Changing a minibinder for a Cro/CI family transcriptional regulator

The target is a Cro/CI family transcriptional regulator, with this sequence: MSIEQIISRLKACPEIRTKTRIAEICGVTIQAVRGWKRIPSEHCRRLEVAACGAVTRYEMRPDVFGPAFNDDSDLTAA

The starting minibinder is: SRRRRATLLRMLRRLHAEGRLSAATAMLFDGSPDDYEDDDIEYLLEKVRREAGEAYEAVRRAVERAQ

Co-folded model of the target and the binder:
């Protein structure tokens, strides 16, 4: 998934809505967000939580966390 | 619009220089007008309401006039 698609999906989340909010959640400038070619891996969990799981770290950085999947056998607690 | 974004950024920087906005909020308006969209304008106006509420109406009015 492209960075543009990820940003668009994050902005669709009611808790985020804007690039400015993405920057705020991540503790970076909006210039940094504009220049992203991919979401920095250190921000993915924070953005996933803010999105209420609508965009996951696996979707944002499959190169770091692995491919996106909905398998309960992952390390999620019961 | 671009003119609204430029007006908002200018006013936010002045409020920050006067010590009326937090450092965390100041990080949010470090960009150029082209870095922001209309929904970003509304979010930044809400920050003014929360942190410098006495300036909110003046900032909102100036941004709306700039269209």
């Amino acid at each position: 998934m492209s960075i543009e698609q990820i940003i668009s999906r994050l902005k669709a989340c009611p808790e985020i809505r804007t690039k400015t909010r993405i920057a705020e959640i991540c503790g970076v400038t909006i210039q940094a967000v504009r220049g992203w070619k991919r979401i920095p891996s250190e921000h993915c969990r924070r953005l996933e939580v803010a999105a209420c799981g609508a965009v996951t770290r696996y979707e944002m950085r499959p190169d770091v966390f692995g491919p996106a999947f909905n398998d309960d056998s992952d390390l999620t607690a019961a | 619009s671009r003119r609204r974004r430029a007006t908002l950024l200018r006013m936010l920087r002045r409020l920050h220089a006067e010590g009326r906005l937090s450092a965390a909020t100041a990080m949010l308006f470090d960009g150029s007008p082209d870095d922001y969209e209309d929904d970003d304008i509304e979010y930044l106006l809400e920050k003014v309401r929360r942190e410098a509420g006495e300036a909110y109406e003046a900032v909102r009015r100036a941004v709306e006039r700039a269209q």

Every structure and effect on binding described here is a prediction model's best guess, and none has been measured.

The first variant changes the binder's Leu28 to Asn and Asp30 to Ser. Leu28, in the second helix, rests against the target's Thr20 and Glu24, while Asp30, in the following loop, only grazes the target's Thr29 and Gln31. The variant ranks about level with the starting design, which remains the baseline. Asn28 still meets Thr20 but not Glu24, Ser30 stays at the fringe, and the binder's Leu44 slips off Thr20. Asparagine is close to leucine in size, which may be why it is tolerated.

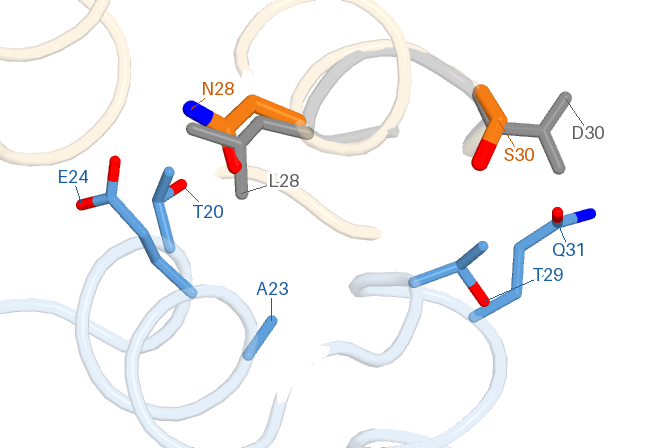
Leu28 to Asn and Asp30 to Ser near the target's Thr20, Glu24, Thr29 and Gln31, with old side chains in gray, new ones in orange and target residues in blue. Throughout, dashed lines are the polar contacts of just the one model drawn; a bond that most other predictions lack is treated as absent in the text.

Next, Leu28 goes to Phe, along with Tyr36 to Phe in the loop, where the tyrosine leans on the target's Ile30. This design is expected to be a weaker binder. The model cannot place it on the target with confidence, and either the added bulk at 28 or the missing hydroxyl at 36 could be responsible.

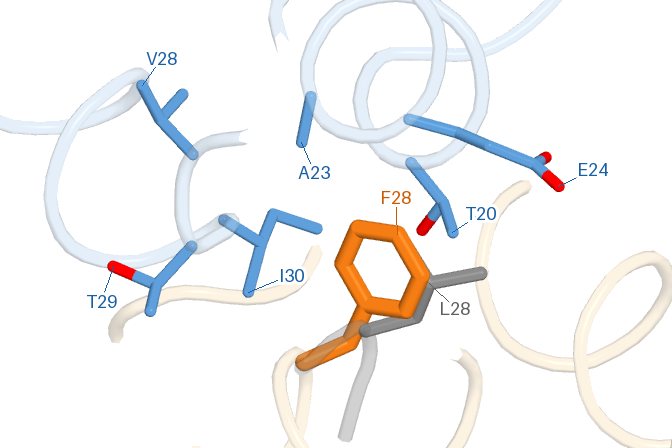
Leu28 to Phe beside the target's Thr20, Ala23, Glu24 and Val28.

Another pair is Asp35 to Pro and Leu44 to Arg. Asp35, in the loop, forms a salt bridge with the target's Arg34, makes a backbone hydrogen bond to Lys19 and touches Ile30 and Gln31. Leu44, in the third helix, sits against the target's Thr20. The pair is predicted to impair binding, and no reliable complex emerges. Proline removes an acid and constrains the backbone, while arginine brings positive charge toward an already basic surface, so either could be at fault.

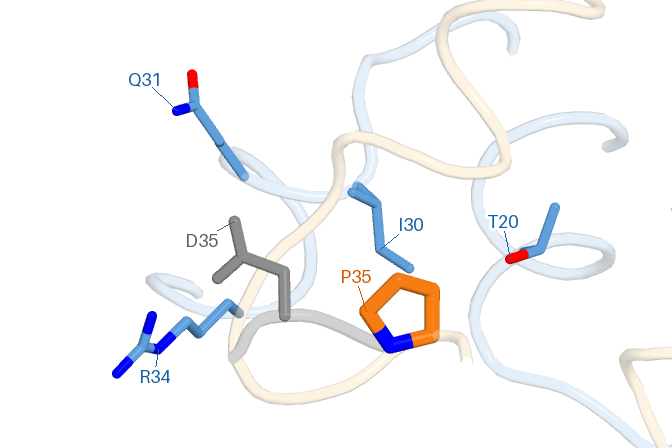
Asp35 to Pro, overlaid on the baseline's pose, near the target's Ile30, Gln31 and Arg34.

Now Leu28 to Phe is tried alone, again replacing the side chain that meets the target's Thr20 and Glu24. It ranks lower, with an uncertain placement. This change is therefore enough to account for the earlier double variant's setback. Since Asn was tolerated here, a rigid aromatic ring is probably too large for the space.

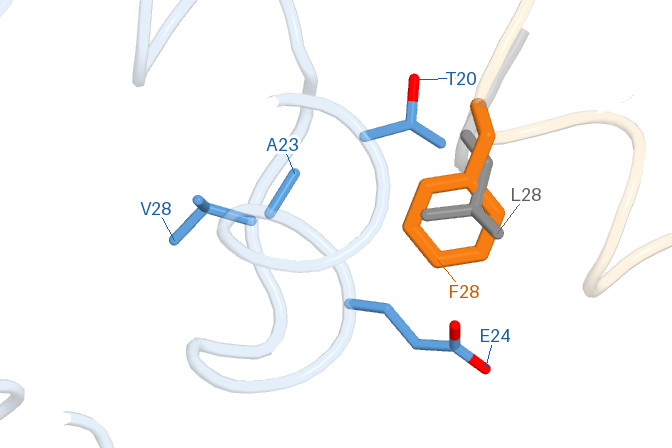
Leu28 to Phe on its own, with the target's Thr20, Ala23, Glu24 and Val28.

Gly53 to Pro alters the binder's fourth helix, at a residue with no lasting hold on the target. Predicted binding is essentially unchanged, and the baseline stays. The proline is also clear of the target, and the fold seems to accommodate it.

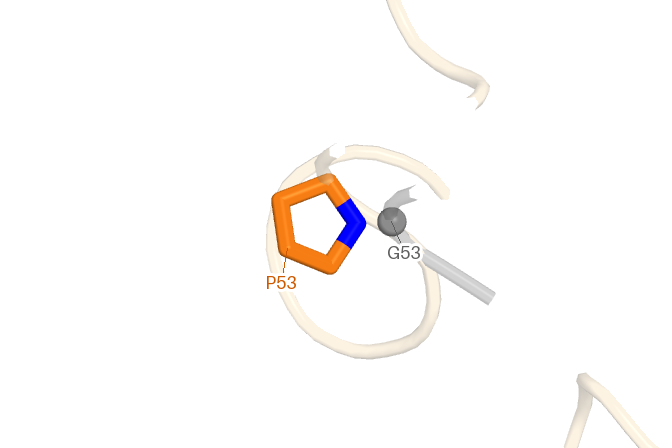
Gly53 to Pro, with no target residue near enough to show.

Its neighbor Glu54, likewise off the interface, is changed to Pro. The ranking hardly moves, and the change is not kept. Proline often disrupts helices, but it can fit in their first turn, which may explain the tolerance at both positions.

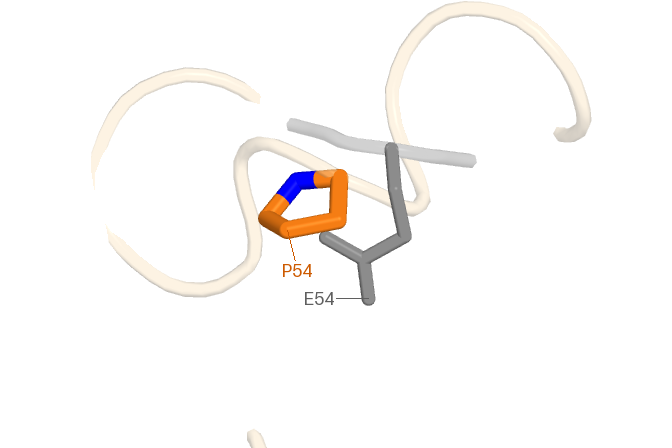
Glu54 to Pro, with no target residue in range.

Asp40 to Asn moves back to the third helix. Asp40 nestles against the target's Thr20 and hydrogen bonds to it, as well as to the backbone of Lys19 and Thr20. The variant is less likely to bind, by the model, and lacks a dependable pose. Asparagine keeps the shape but loses the charge and swaps an accepting oxygen for a donor. That suggests the site wants a carboxylate to receive hydrogen bonds from backbone amides and the threonine hydroxyl.

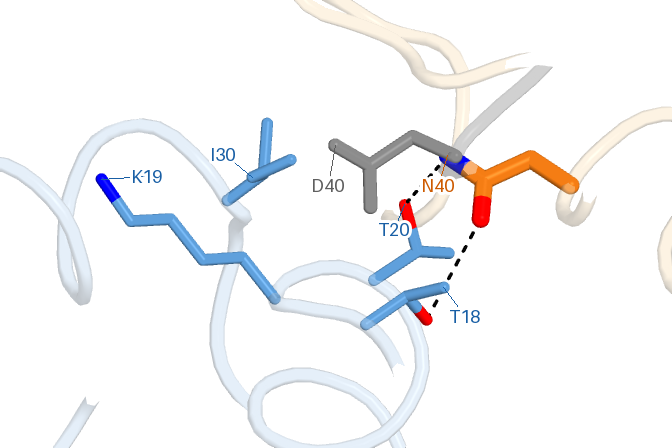
Asp40 to Asn among the target's Thr18, Lys19, Thr20 and Ile30.

A triple variant combines Met27 to Phe, Leu28 to Glu and Leu44 to Val. Met27 lies against the target's Val28, both leucines touch its Thr20, and Leu28 also reaches Glu24. The variant ranks lower, and the model settles on no clear arrangement. Glu28 could be repelled by the target's Glu24, though the other changes may contribute.

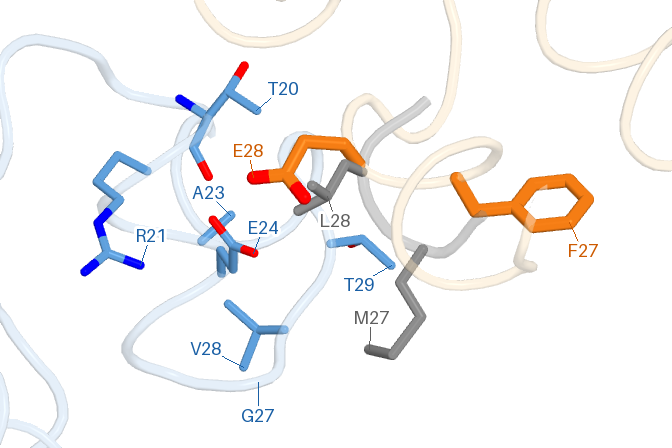
Leu28 to Glu and Met27 to Phe, superimposed on the baseline's pose, near the target's Thr20, Glu24 and Val28.

Asp40 to Glu keeps the charge of the residue that bonds to the target's Lys19 and Thr20, and lengthens it by one carbon. A weaker binder is expected, again without a trustworthy pose. Taken with the Asn result, this suggests that the site needs both aspartate's charge and its short reach.

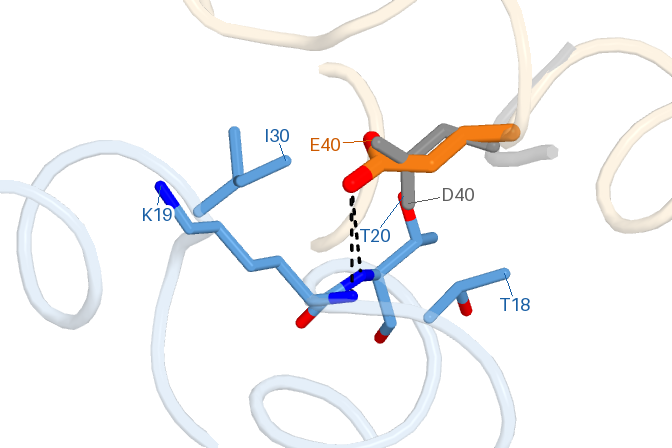
Asp40 to Glu near the target's Thr18, Lys19 and Thr20.

The next variant changes Tyr36 to Pro, Asp39 to Tyr and Lys47 to Ala. Tyr36 covers the target's Ile30. In the third helix, Asp39 pairs with the target's Lys11 and touches Thr18, and Lys47 pairs with its Glu24. Together the changes are predicted to impair binding, and the docking becomes uncertain. Charge pairing and an aromatic contact are removed together, so no single loss can be blamed.

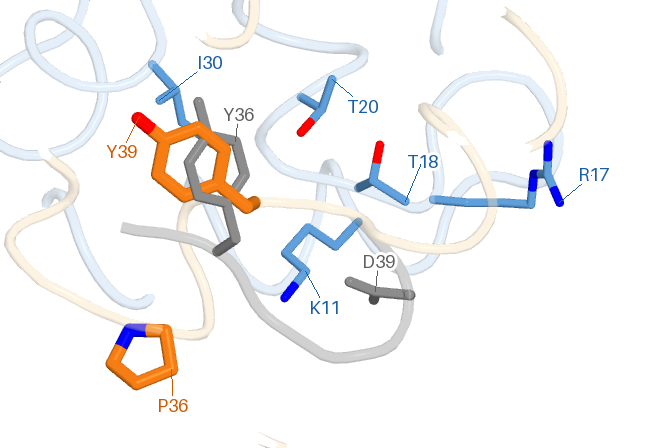
Asp39 to Tyr and Tyr36 to Pro, laid over the baseline's pose, near the target's Lys11, Thr18 and Ile30.

Ala6 to Lys, in the binder's first helix, comes with Arg20 to Lys in the loop after it. Neither original residue keeps in touch with the target. The variant ranks higher and becomes the baseline. The lysines stay off the interface too, but the binder's Asp30 gains a backbone hydrogen bond to the target's Gln31. Any benefit is presumably indirect, and the contacts do not show which change supplies it.

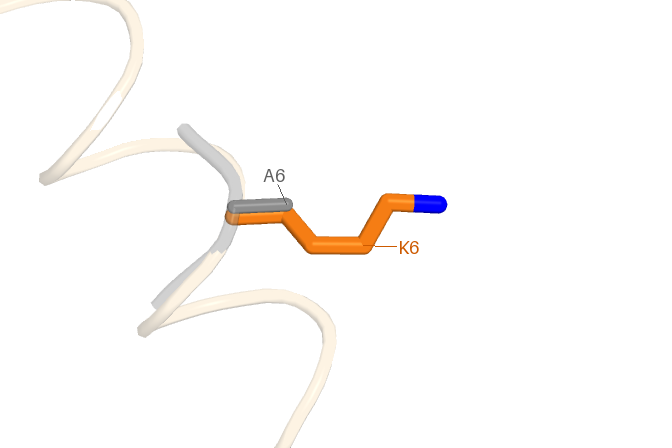
Ala6 to Lys, with no target residue close enough to draw.

Gly53 to Pro is tried on this new baseline, where the glycine is still away from the target. Once more the ranking holds about steady, the proline finds no partner, and the change is left behind.

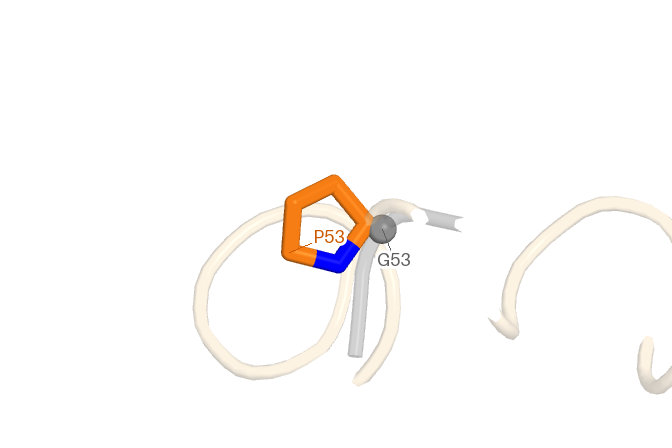
Gly53 to Pro in the updated baseline, with no target residue nearby.

Gly53 to Pro then joins Glu37 to Gln and Val48 to Ile. Only Glu37, in the loop, engages the target, through a salt bridge with Lys11. Val48 is in the third helix. By the model, this variant is less likely to bind, and its position is poorly defined. The proline was harmless alone, so suspicion falls on the lost charge, the larger residue at 48, or the combination.

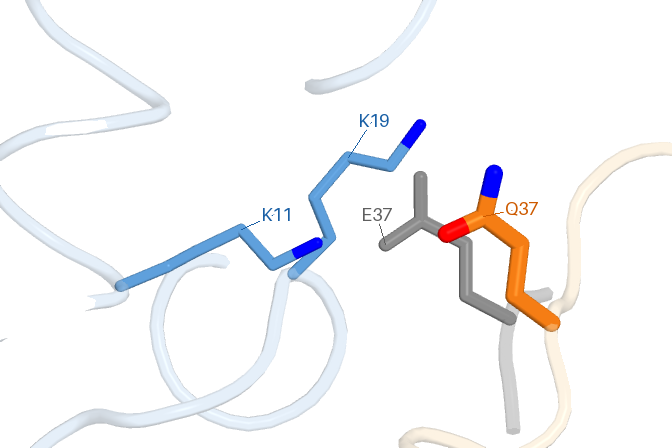
Glu37 to Gln near the target's Lys11 and Lys19.

Glu37 to Gln appears again, now with Leu12 to Gly and Asp39 to Ile. Glu37 pairs with the target's Lys11, Asp39 in this baseline rests on its Thr18, and Leu12, in the first helix, has no regular target contact. The result is expected to be a stronger binder, and all three changes are carried forward. Gln37 only brushes Lys11 and Thr18, while Ile39 lies against Thr18, whose methyl group may suit a nonpolar neighbor. The binder's Met27 and Asp30 both pick up the target's Thr29, while Asp35 and Asp40 give up some backbone hydrogen bonds and Asp40 sits less snugly on Thr20. The interface seems to shift slightly, and no one change can take the credit. The Glu37 salt bridge is evidently dispensable in this setting.

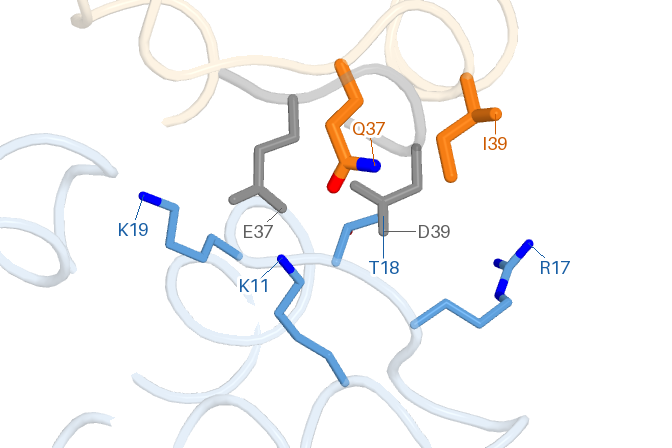
Glu37 to Gln and Asp39 to Ile with the target's Lys11, Arg17, Thr18 and Lys19.

Asp40 to Tyr and Lys47 to Val replace the residues that hydrogen bond to the target's Thr20 and pair with its Glu24. The variant ranks far lower, with no credible pose. A large ring is an unlikely fit where even Asn and Glu fared poorly, and losing the salt bridge may add to the cost.

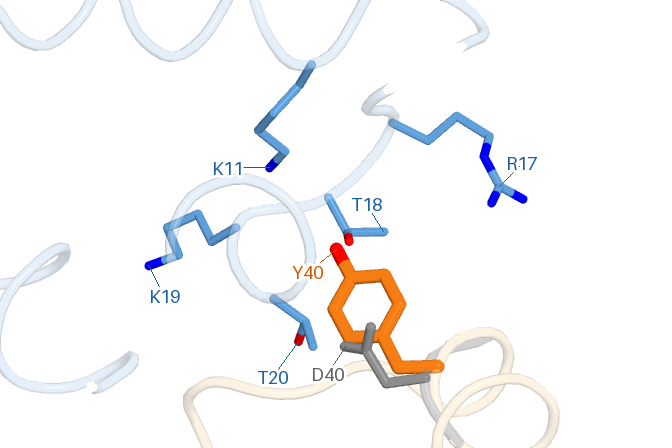
Asp40 to Tyr, placed on the baseline's pose, near the target's Thr18, Lys19 and Thr20.

His16 to Ala shortens a side chain in the first helix that makes no consistent contact with the target. It is predicted to improve binding greatly and gives a new baseline. Ala16 does not reach the target either, but the binder's Leu28 now meets the target's Ala23, and Asp30 settles against Ile30 and hydrogen bonds to its backbone. Alanine is small and favors helices, so it may let the binder's helices sit together in a way that presents these residues better.

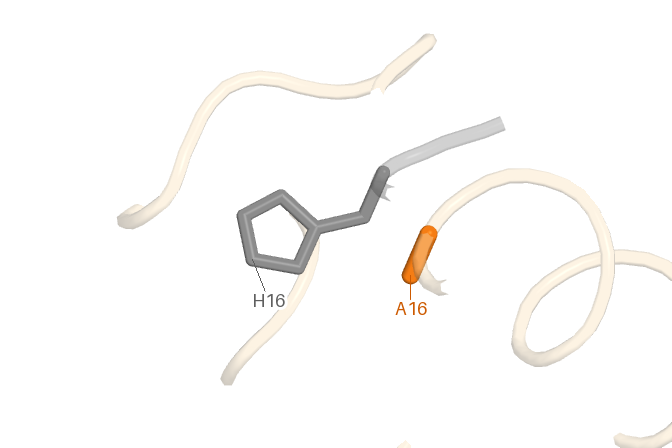
His16 to Ala, with no target residue within drawing range.

Val48 to Ile, Gly53 to Pro and Glu54 to Pro are then combined, all at positions off the interface. The ranking is much the same, so the baseline stands. None of the new residues engages the target, although the hydrogen bond that Gln37 makes to the target's Lys11 in this baseline disappears. Ile48 is tolerated here, so the earlier setback involving it probably depended on context.

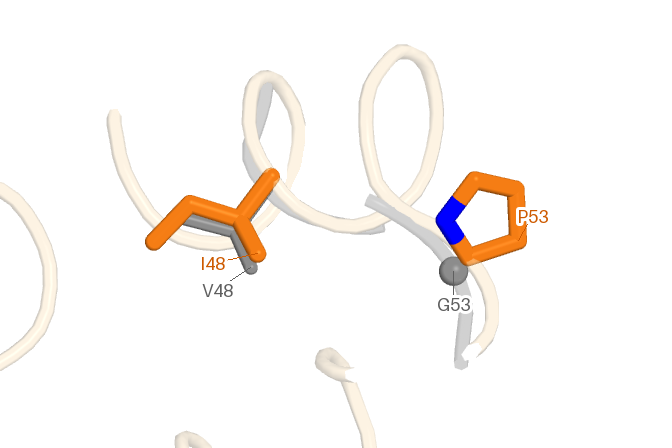
Val48 to Ile and Gly53 to Pro, with no target residue close by.

Another variant changes Asp30 to Ser, Tyr36 to Asp and Leu44 to Thr. Asp30 now lies along the target's Thr29, Ile30 and Gln31, hydrogen bonding to the backbone of Ile30 and Gln31 and to the Gln31 side chain. Tyr36 rests on Ile30, and Leu44 just skims the target's Thr20. A much weaker binder is expected, and the model finds no convincing complex. Ser30 was tolerated when that position was peripheral, but it may be unable to sustain the present network. Asp36 also puts a charge against nonpolar Ile30, so the cause remains open.

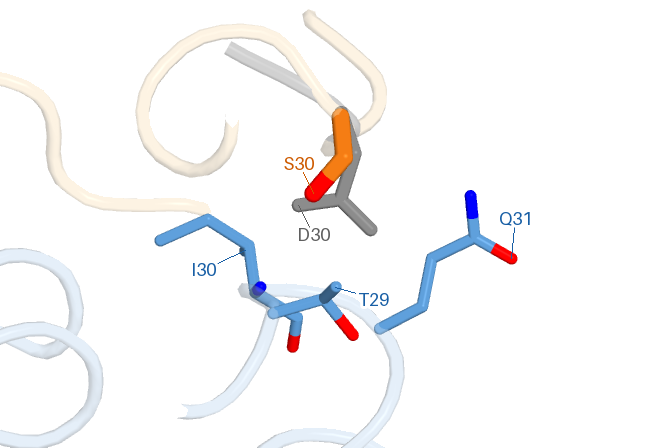
Asp30 to Ser, overlaid on the baseline's pose, beside the target's Thr29, Ile30 and Gln31.

The best design carries Ala6 to Lys, Leu12 to Gly, His16 to Ala, Arg20 to Lys, Glu37 to Gln and Asp39 to Ile. It ranks far higher than the start and has a confidently predicted interface: SRRRRKTLLRMGRRLAAEGKLSAATAMLFDGSPDDYQDIDIEYLLEKVRREAGEAYEAVRRAVERAQ

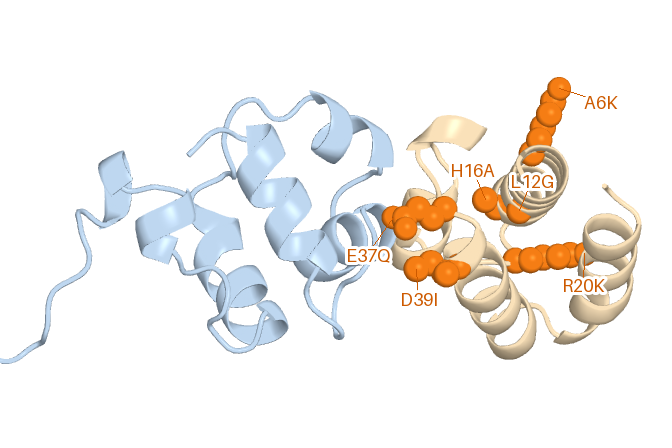
The final complex, with the target in pale blue, the binder in pale orange and the changed side chains as orange spheres.

The predictions favor a binder with short acidic side chains at the starts of two target helices. Asp40, bonding to the target's Thr18 and Thr20, has the clearest support, since both Asn and Glu there rank lower. Asp30 bonds to the target's Ile30 and Gln31, though it was never changed alone. Around these, the best design pairs Asp35 with the target's Lys19 and Arg34, and Lys47 with its Glu24. Tyr43, which was never varied, lies across the target's Thr20, Arg21 and Glu24.

The model also favors nonpolar cover, with Met27 on the target's Val28 and Thr29, Leu28 on Thr20, Ala23 and Glu24, and Tyr36 on Ile30. Near the target's Lys11 and Thr18, neutral Gln37 and Ile39 can stand in for acids. The predictions argue against replacing Asp40, putting an aromatic ring at 28, or stripping several of these contacts at once. They also favor a small residue at 16, a reminder that a position off the interface can shape how well the rest of the binder meets its target.